Designing a minibinder against eukaryotic translation initiation factor 5A

The target is eukaryotic translation initiation factor 5A from Mollusca.

Target sequence: MADIDHEETFEGADSGASQTYPQQCSALRKNGYVVLKNRPCKIVEMSTSKTGKHGHAKVHLVGIDLFNNKKYEDICPSTHNMNVPNVKRTDYQLVNISEGYLSLMDDSGDVRDDLKLPDTDIGKEMQERFENDEQILVTVMKAMDEEMPIGVKNSKE

Starting binder sequence: GEEEEEEAFLRFIAENPDKLREFFEELPDEEFEDWFDFFFEKYREQGEEEILELLREIRAARAQ

In silico complex, binder last:
């Protein structure tokens, strides 16, 4: 029984359960991250201003969705909690492209093949450089159960 | 300026009435009253009767 009575109780859940963490609006910073409308966003603009005679503050946020580039805006009391997504970028070696899917190898040598070749200029670059026998790394961004290849770079620089 | 920022803030709230309820959640009494007075005064000046009624509802619900 993993019940911890004096602090917090997390029964059996682990590694994947904490996709976000709470933080006060006042602690958010430009170029950081925040969840807006249940979407992981990068904060591109923010400002804090005080209202009234007692100096209570509000925070104005503008965020851009990490995956679909949609713009979101919010204004909250500085003392409110917002969720912050854990954003991870992992570089993988591109080892194959087959039937529209990428085969990506991590540092441990494990291969995943569940990500599609993007139908974008970046995807065209991946295909061309792979066909030319170049050793390239694909950068995959992950947040809130979404993953997307976002970049390509040389494997040895 | 400050007037342009305040006007944009009031417009944002007016266009997103669910945000007004969220804005007041879990505020300490002093902060609640300060924000309430601010919004009520500003929206009364603008004649925003629907928002004023929502503000009254929020205050009434808190008193229960």
């Amino acid at each position: 029984m993993a019940d911890i009575d004096h602090e917090e109780t997390f029964e059996g859940a682990d590694s994947g359960a904490s996709q976000t963490y709470p933080q006060q609006c006042s602690a958010l910073r430009k170029n950081g991250y925040v969840v807006l409308k249940n979407r992981p966003c990068k904060i591109v603009e923010m400002s804090t201003s005080k209202t009234g005679k007692h100096g209570h503050a509000k925070v104005h946020l503008v965020g851009i969705d990490l995956f679909n580039n949609k713009k979101y805006e919010d204004i909250c009391p500085s003392t409110h909690n917002m969720n912050v997504p854990n954003v991870k970028r992992t570089d993988y070696q591109l080892v194959n492209i087959s039937e529209g899917y990428l085969s990506l190898m991590d540092d441990s040598g494990d291969v995943r093949d569940d990500l599609k070749l993007p139908d974008t200029d970046i995807g065209k670059e991946m295909q061309e450089r792979f066909e030319n026998d170049e050793q390239i790394l694909v950068t995959v961004m992950k947040a809130m159960d979404e993953e997307m290849p976002i970049g390509v770079k040389n494997s040895k620089e | 300026g400050e007037e342009e920022e305040e006007e944009a803030f009031l417009r944002f709230i007016a266009e997103n009435p669910d945000k007004l309820r969220e804005f007041f959640e879990e505020l300490p009494d002093e902060e609640f009253e300060d924000w309430f007075d601010f919004f009520f005064e500003k929206y009364r000046e603008q004649g925003e009767e629907e928002i004023l009624e929502l503000l009254r509802e929020i205050r009434a619900a808190r008193a229960q």

All structures and binding effects here are computed estimates that only experiments could confirm.

Round 1. Q: The binder's F12, on helix 1, rests against target E73, D74 and I75, and its loop residue L27 touches target P77. Does F12H with L27M favour binding or disfavour it?
A: It strongly disfavours predicted binding, so the starting design remains the running best. No reliable pose emerges. The smaller, more polar histidine may cover the target less well, but its effect cannot be separated from that of L27M.

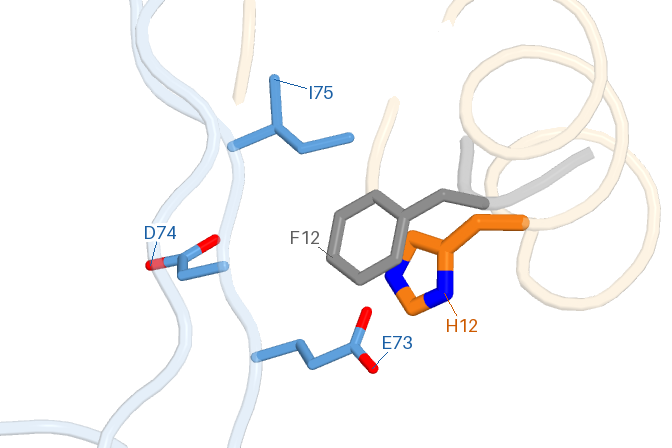
F12H beside target E73, D74 and I75, with the old side chain gray, the new one orange and target residues blue. The close-ups each come from a single predicted structure, whose polar contacts are dashed; the text follows the consensus of the predictions, so the two can differ.

Round 2. Q: F12L replaces the same ring on target E73, D74 and I75, while E25Q alters a loop residue whose backbone hydrogen-bonds to target H80. Does this variant lose or gain affinity relative to the running best?
A: It is predicted to lose a great deal and is dropped. Its placement is uncertain. Glutamine could make the same backbone bond, so suspicion falls on the missing ring.

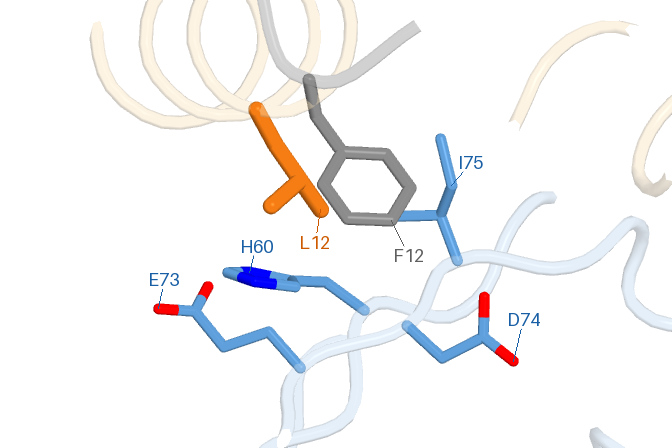
F12L with target H60, E73, D74 and I75.

Round 3. Q: F9, on helix 1, lies against target K58 and I75, whereas A61, on helix 4, has no lasting target contact. Say whether F9M with A61R hurts or helps binding.
A: It hurts predicted binding and is set aside. M9 keeps both contacts and adds target H60, while R61 stays unengaged. Binder I13, F23 and L27 gain contacts with target I75, K58 and H80, respectively, but binder E5 loses its hydrogen bond to target S49. These contacts do not readily explain the decline.

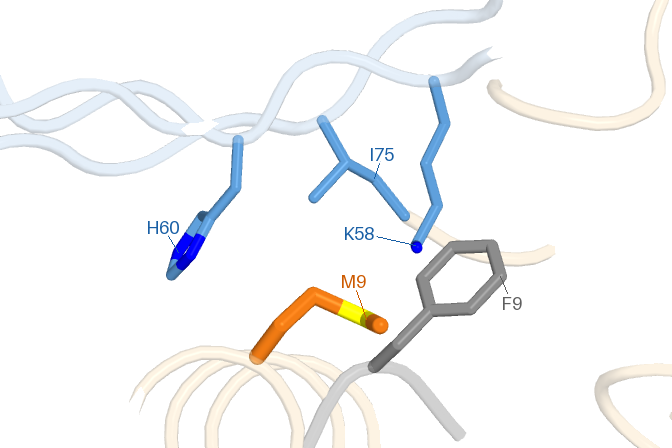
F9M with target K58, H60 and I75.

Round 4. Q: Suppose F9M, E26D, L27Q and F39L are introduced together. F9 touches target K58 and I75, L27 touches target P77, and E26 (loop) and F39 (helix 3) have no steady partner. What happens to binding?
A: It probably weakens greatly, and the starting design stays. No dependable pose is found. A polar glutamine may suit the target's proline ring poorly, though any of the four changes could contribute.

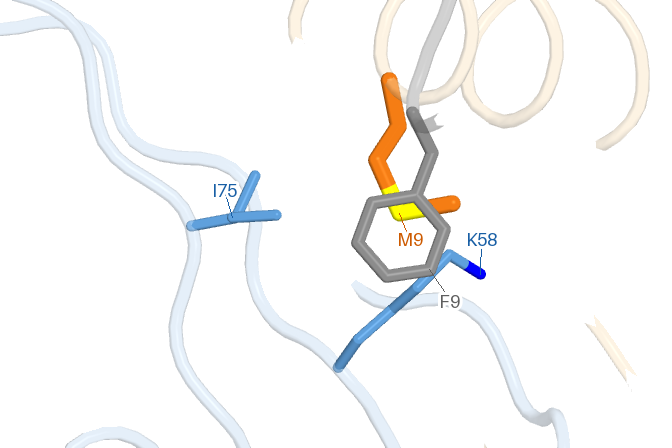
F9M with target K58 and I75.

Round 5. Q: F9M is now paired with W35F. F9 meets target K58 and I75, and W35, on helix 3, meets target T51, H56 and K58. Does the pair favour binding or disfavour it?
A: It favours predicted binding, and both changes enter the running best. M9 adds target H60, while F35 keeps the tryptophan's partners and adds target A57 and P77. Binder F23 and F38 reach target K58, and binder E30 reaches target H56, although hydrogen bonds to target S49 and H80 disappear. The smaller ring may seat helix 3 more snugly, but neither change is tested alone.

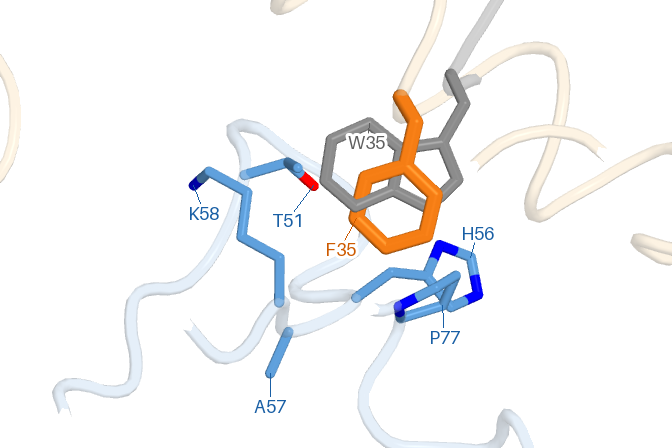
W35F with target T51, H56, A57, K58 and P77.

Round 6. Q: F23, on helix 2, covers target K58, I75, C76 and P77. E31, on helix 3, touches target H56 and hydrogen-bonds to target T79. Could you tell me whether F23E with E31T loses or gains affinity?
A: Predicted affinity falls sharply, and neither change is kept. The binder cannot be placed reliably. A likely cause is the cost of putting a charge against a largely nonpolar patch, though E31T may add to it.

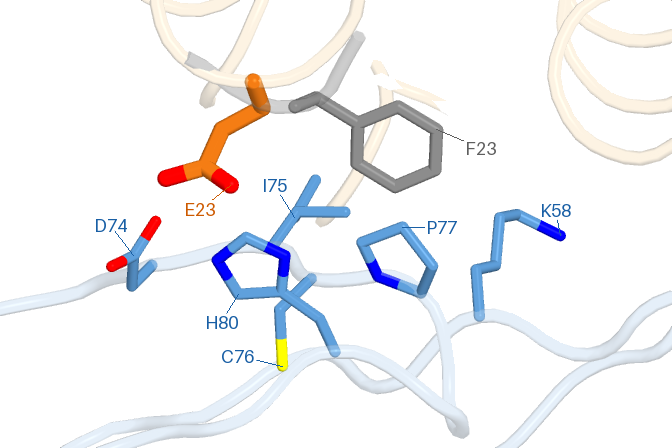
F23E with target K58, D74, I75, C76, P77 and H80.

Round 7. Q: On helix 3, F38 leans on target T51 and K58, and F39 also touches that lysine. Say whether F38L with F39I hurts or helps binding.
A: It hurts modelled binding badly, leaving the running best unchanged. With no trustworthy pose, the cause is unclear. Both replacements are hydrophobic, which suggests that hydrophobicity alone is not enough at this pair of positions.

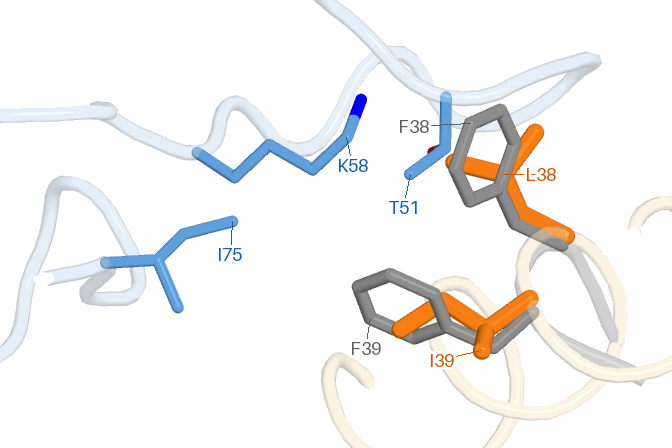
F38L and F39I overlaid on the earlier design's pose, with target T51, K58 and I75.

Round 8. Q: Suppose E5H, M9N, F35Y and F38E are introduced. On helix 1, E5 touches target S47, and M9 touches target K58, H60 and I75. F35 contacts target T51, H56, A57, K58 and P77, and F38 shares target T51 and K58. What happens to binding?
A: It probably weakens, and the variant is dropped. H5 and Y35 keep the old contacts, and Y35 adds a hydrogen bond to the backbone of target A57. N9 hydrogen-bonds to target S49 but loses target K58 and H60, while E38 retains only target T51. Binder E6 gains bonds to target S49 and K58, and binder E30 leaves target H56. The new polar bonds may not repay the lost packing.

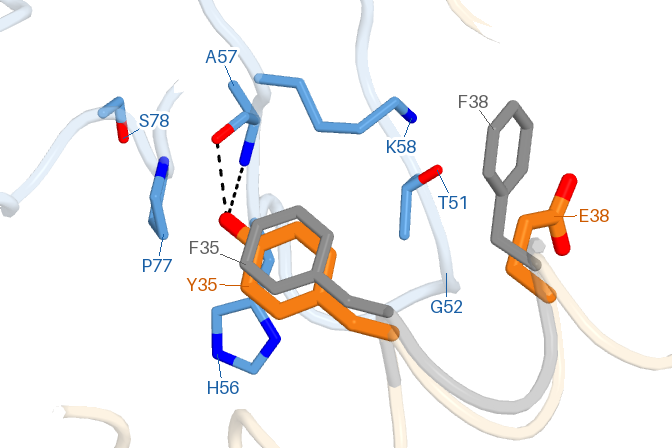
F35Y and F38E with target T51, G52, H56, A57, K58, P77 and S78.

Round 9. Q: I13 (helix 1) touches target I75, and K19 (helix 2) forms a salt bridge with target D74. D34 (helix 3) hydrogen-bonds to target T51 and H56, and F38 rests on target T51 and K58. Do I13V, K19M, D34N and F38M together favour binding or disfavour it?
A: They heavily disfavour it in the prediction and are discarded. No convincing complex forms. Disturbing the hydrogen bonds of binder D34 is one possible cause, but four contact positions change at once.

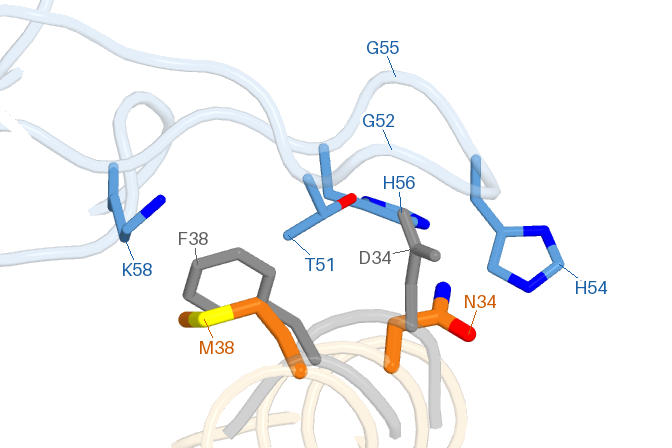
D34N and F38M with target T51, G52, H54, G55, H56 and K58.

Round 10. Q: A8 (helix 1) grazes target H60, and K19 pairs with target D74 while lying near the like-charged target K37. E22 (helix 2) sits near the negative charge of target D74, and F39 touches target K58. Does combining A8V, K19Y, E22L and F39M lose or gain affinity?
A: It loses much of its computed affinity, so the running best stands. The pose is unresolved. Any relief of charge repulsion seems outweighed, perhaps by poorly fitting side chains.

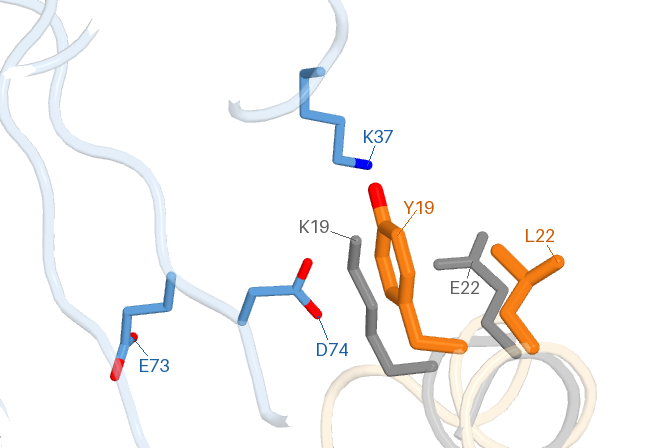
K19Y and E22L overlaid on the earlier design's pose, with target K37, E73 and D74.

Round 11. Q: A8 only brushes target H60, whereas F23 spans target K58, I75, C76 and P77. Say whether A8N with F23A hurts or helps binding.
A: It is predicted to hurt severely and is not kept. There is no reliable placement. Alanine probably leaves the patch beneath the ring uncovered, although A8N may also matter.

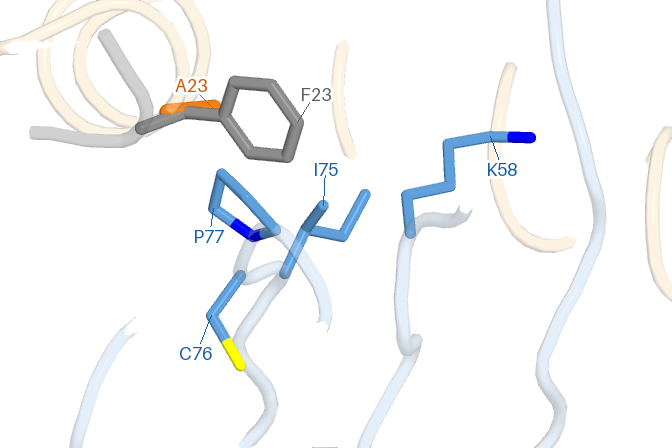
F23A with target K58, I75, C76 and P77.

Round 12. Q: Suppose F12I and D34L are introduced. F12 lies against target H60, E73 and D74, while D34 touches target H54 and hydrogen-bonds to target T51 and H56. What happens to binding?
A: It is expected to weaken drastically, and both changes are dropped. No pose is credible. Leucine cannot make aspartate's side-chain hydrogen bonds, and isoleucine lacks a broad ring, so either could be responsible.

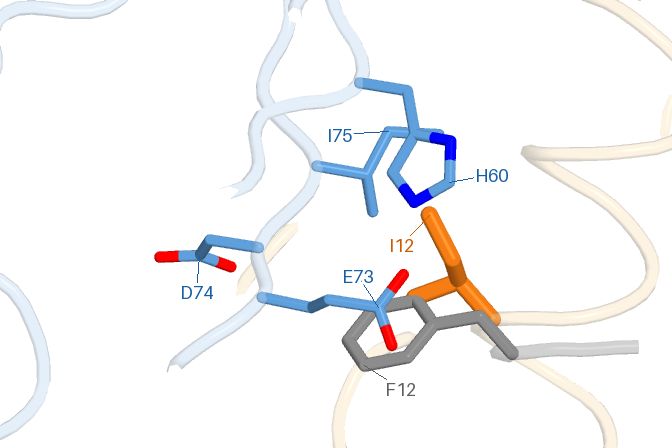
F12I overlaid on the earlier design's pose, with target H60, E73, D74 and I75.

Round 13. Q: F23 covers target K58, I75, C76 and P77, and E30, on helix 3, touches target H56. Does F23V with E30W favour binding or disfavour it?
A: It strongly disfavours modelled binding, and the running best holds. The binder's position is uncertain. Valine may be too small to replace the ring, in keeping with the other losses involving F23, though the bulky tryptophan could also interfere.

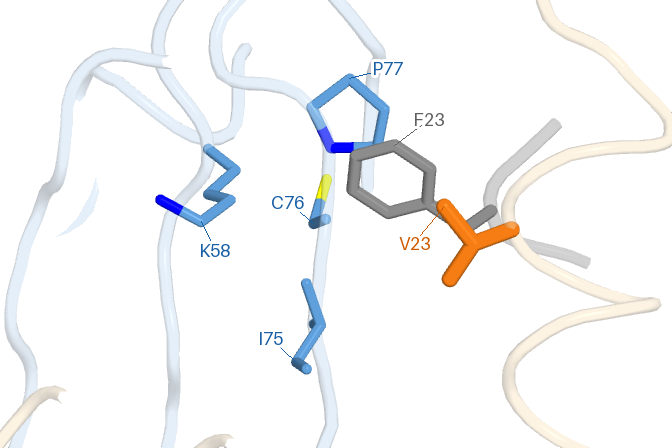
F23V with target K58, I75, C76 and P77.

Round 14. Q: F38 rests on target T51 and K58, while E50, on helix 4, makes no lasting contact. Could you tell me whether F38D with E50D loses or gains affinity?
A: It gains predicted affinity, and both changes join the running best. D38 still touches target T51, hydrogen-bonds to the backbone of target G52 and forms a salt bridge with target K58. Binder D37 also pairs with target K53, though binder K42 now lies near the like-charged target K58. D50 stays unengaged, making F38D the likelier contributor. Aspartate's short reach may matter as well as its charge, since the glutamate in round 8 makes neither of its bonds.

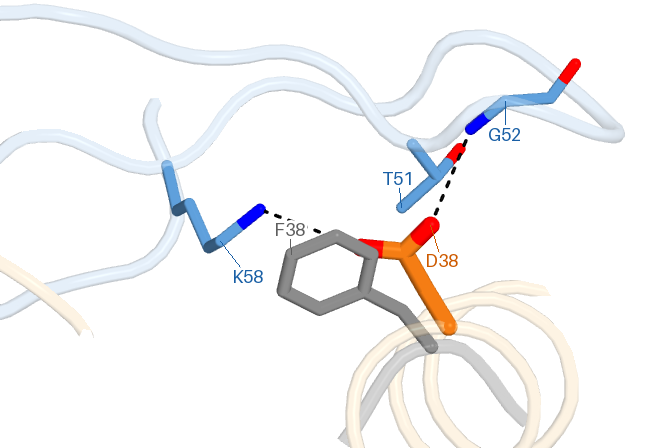
F38D with target T51, G52 and K58.

Round 15. Q: I13 touches target I75, and K19 forms a salt bridge with target D74. E2 (helix 1) and I51 (helix 4) have no steady partners. Say whether E2P, I13L, K19A and I51M together hurt or help binding.
A: They help predicted binding, and all four are carried forward. L13 keeps target I75, A19 merely grazes target D74 and I75, and P2 and M51 remain unengaged. Binder F12 and F35 lose contact with target I75 and P77, respectively. The contacts do not explain the gain, but the salt bridge appears dispensable.

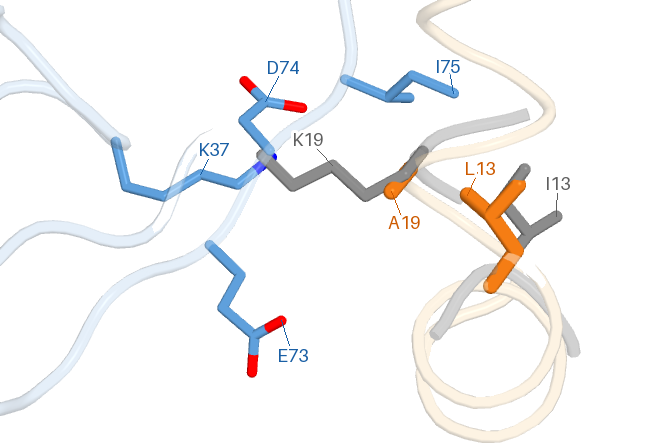
K19A and I13L with target K37, E73, D74 and I75.

Round 16. Q: Suppose A8L and F12I are introduced, where A8 skims target H60 and F12 lies against target H60, E73 and D74. What happens to binding?
A: It probably weakens greatly, so neither change stays. Both new residues touch target H60, and I12 reaches target I75 but gives up target E73 and D74. Binder E6 and E31 gain polar bonds, while binder D38 loses its bonds to target G52 and K58. Reshaping helix 1 may shift the binder enough to disturb the contacts of helix 3.

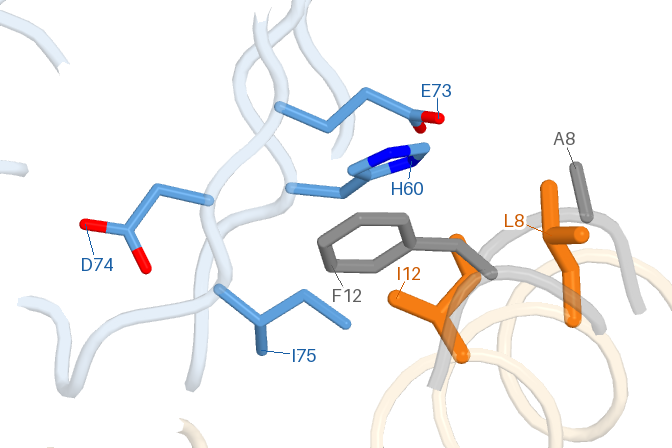
F12I and A8L with target H60, E73, D74 and I75.

Round 17. Q: E31 touches target H56, and D34 hydrogen-bonds to target T51, H56 and the backbone of H54. Does E31V with D34E favour binding or disfavour it?
A: It disfavours computed binding and is set aside. V31 keeps its contact. E34 touches both target histidines and hydrogen-bonds to H54, but loses the bonds to target T51 and H56. Binder D38 also loses its bond to target G52. Glutamate may be too long for this network despite having the same charge.

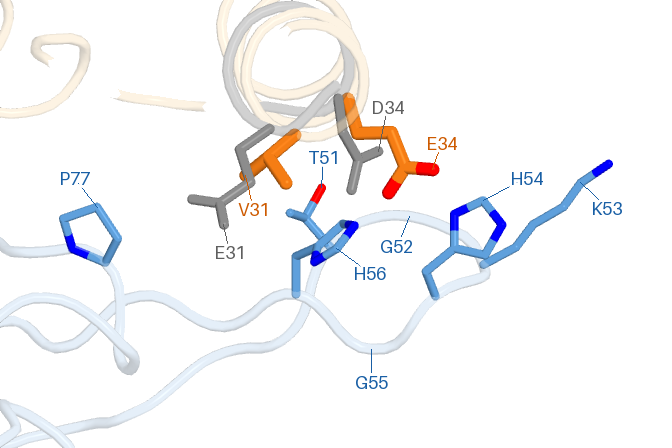
D34E and E31V with target T51, G52, K53, H54, G55, H56 and P77.

Round 18. Q: F12 contacts target H60, E73 and D74, while D38 touches target T51 and bonds to target G52 and K58. Does F12K with D38Q lose or gain affinity?
A: It suffers a large predicted loss and is dropped. K12 forms a salt bridge with target E73, but leaves target H60 and D74 and approaches the positive target K71. Q38 hydrogen-bonds to target K58 and the backbones of target T51 and H56, without the old salt bridge or G52 bond. Binder L27 and D34 lose target P77 and T51, respectively. The new bonds seem a poor exchange for the ring and the negative charge.

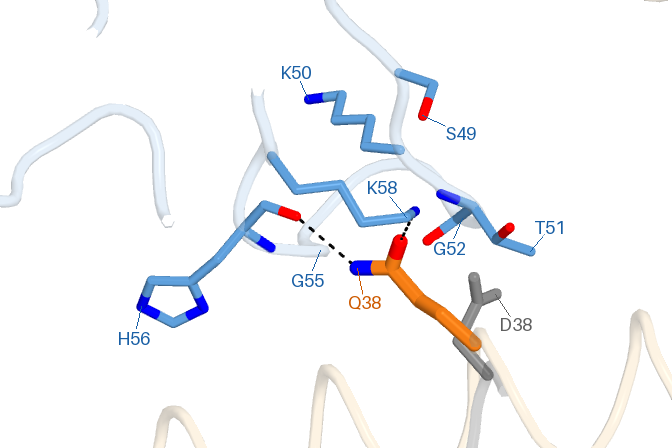
D38Q with target S49, K50, T51, G52, G55, H56 and K58.

The best design overall comes from round 15 and is predicted to bind far better than the start. It carries E2P, F9M, I13L, K19A, W35F, F38D, E50D and I51M.

Final binder sequence: GPEEEEEAMLRFLAENPDALREFFEELPDEEFEDFFDDFFEKYREQGEEDMLELLREIRAARAQ

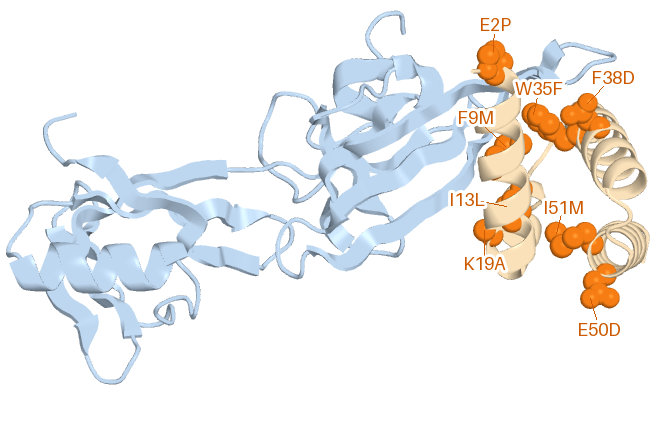
The final complex, with the target pale blue, the binder pale orange and side chains that differ from the start as orange spheres.

The predictions favour a binder that combines close-fitting nonpolar side chains with short acidic ones. Binder F12 covers target H60, E73 and D74, binder F23 covers target K58, I75, C76 and P77, and binder F35 fits against target T51, H56, A57 and K58. Around these rings, binder M9 and L13 meet target I75, L27 meets target P77, and F39 meets target K58. Along the target's stretch from T51 to K58, the predictions favour aspartates at binder positions 34 and 38, which supply hydrogen bonds and a salt bridge. Alanine appears sufficient at position 19.

Because every round combines changes, these preferences are inferences. The predictions argue against replacing the rings at 12 and 23, lengthening or neutralising the aspartates at 34 and 38, and assuming that extra polar bonds will make up for lost packing.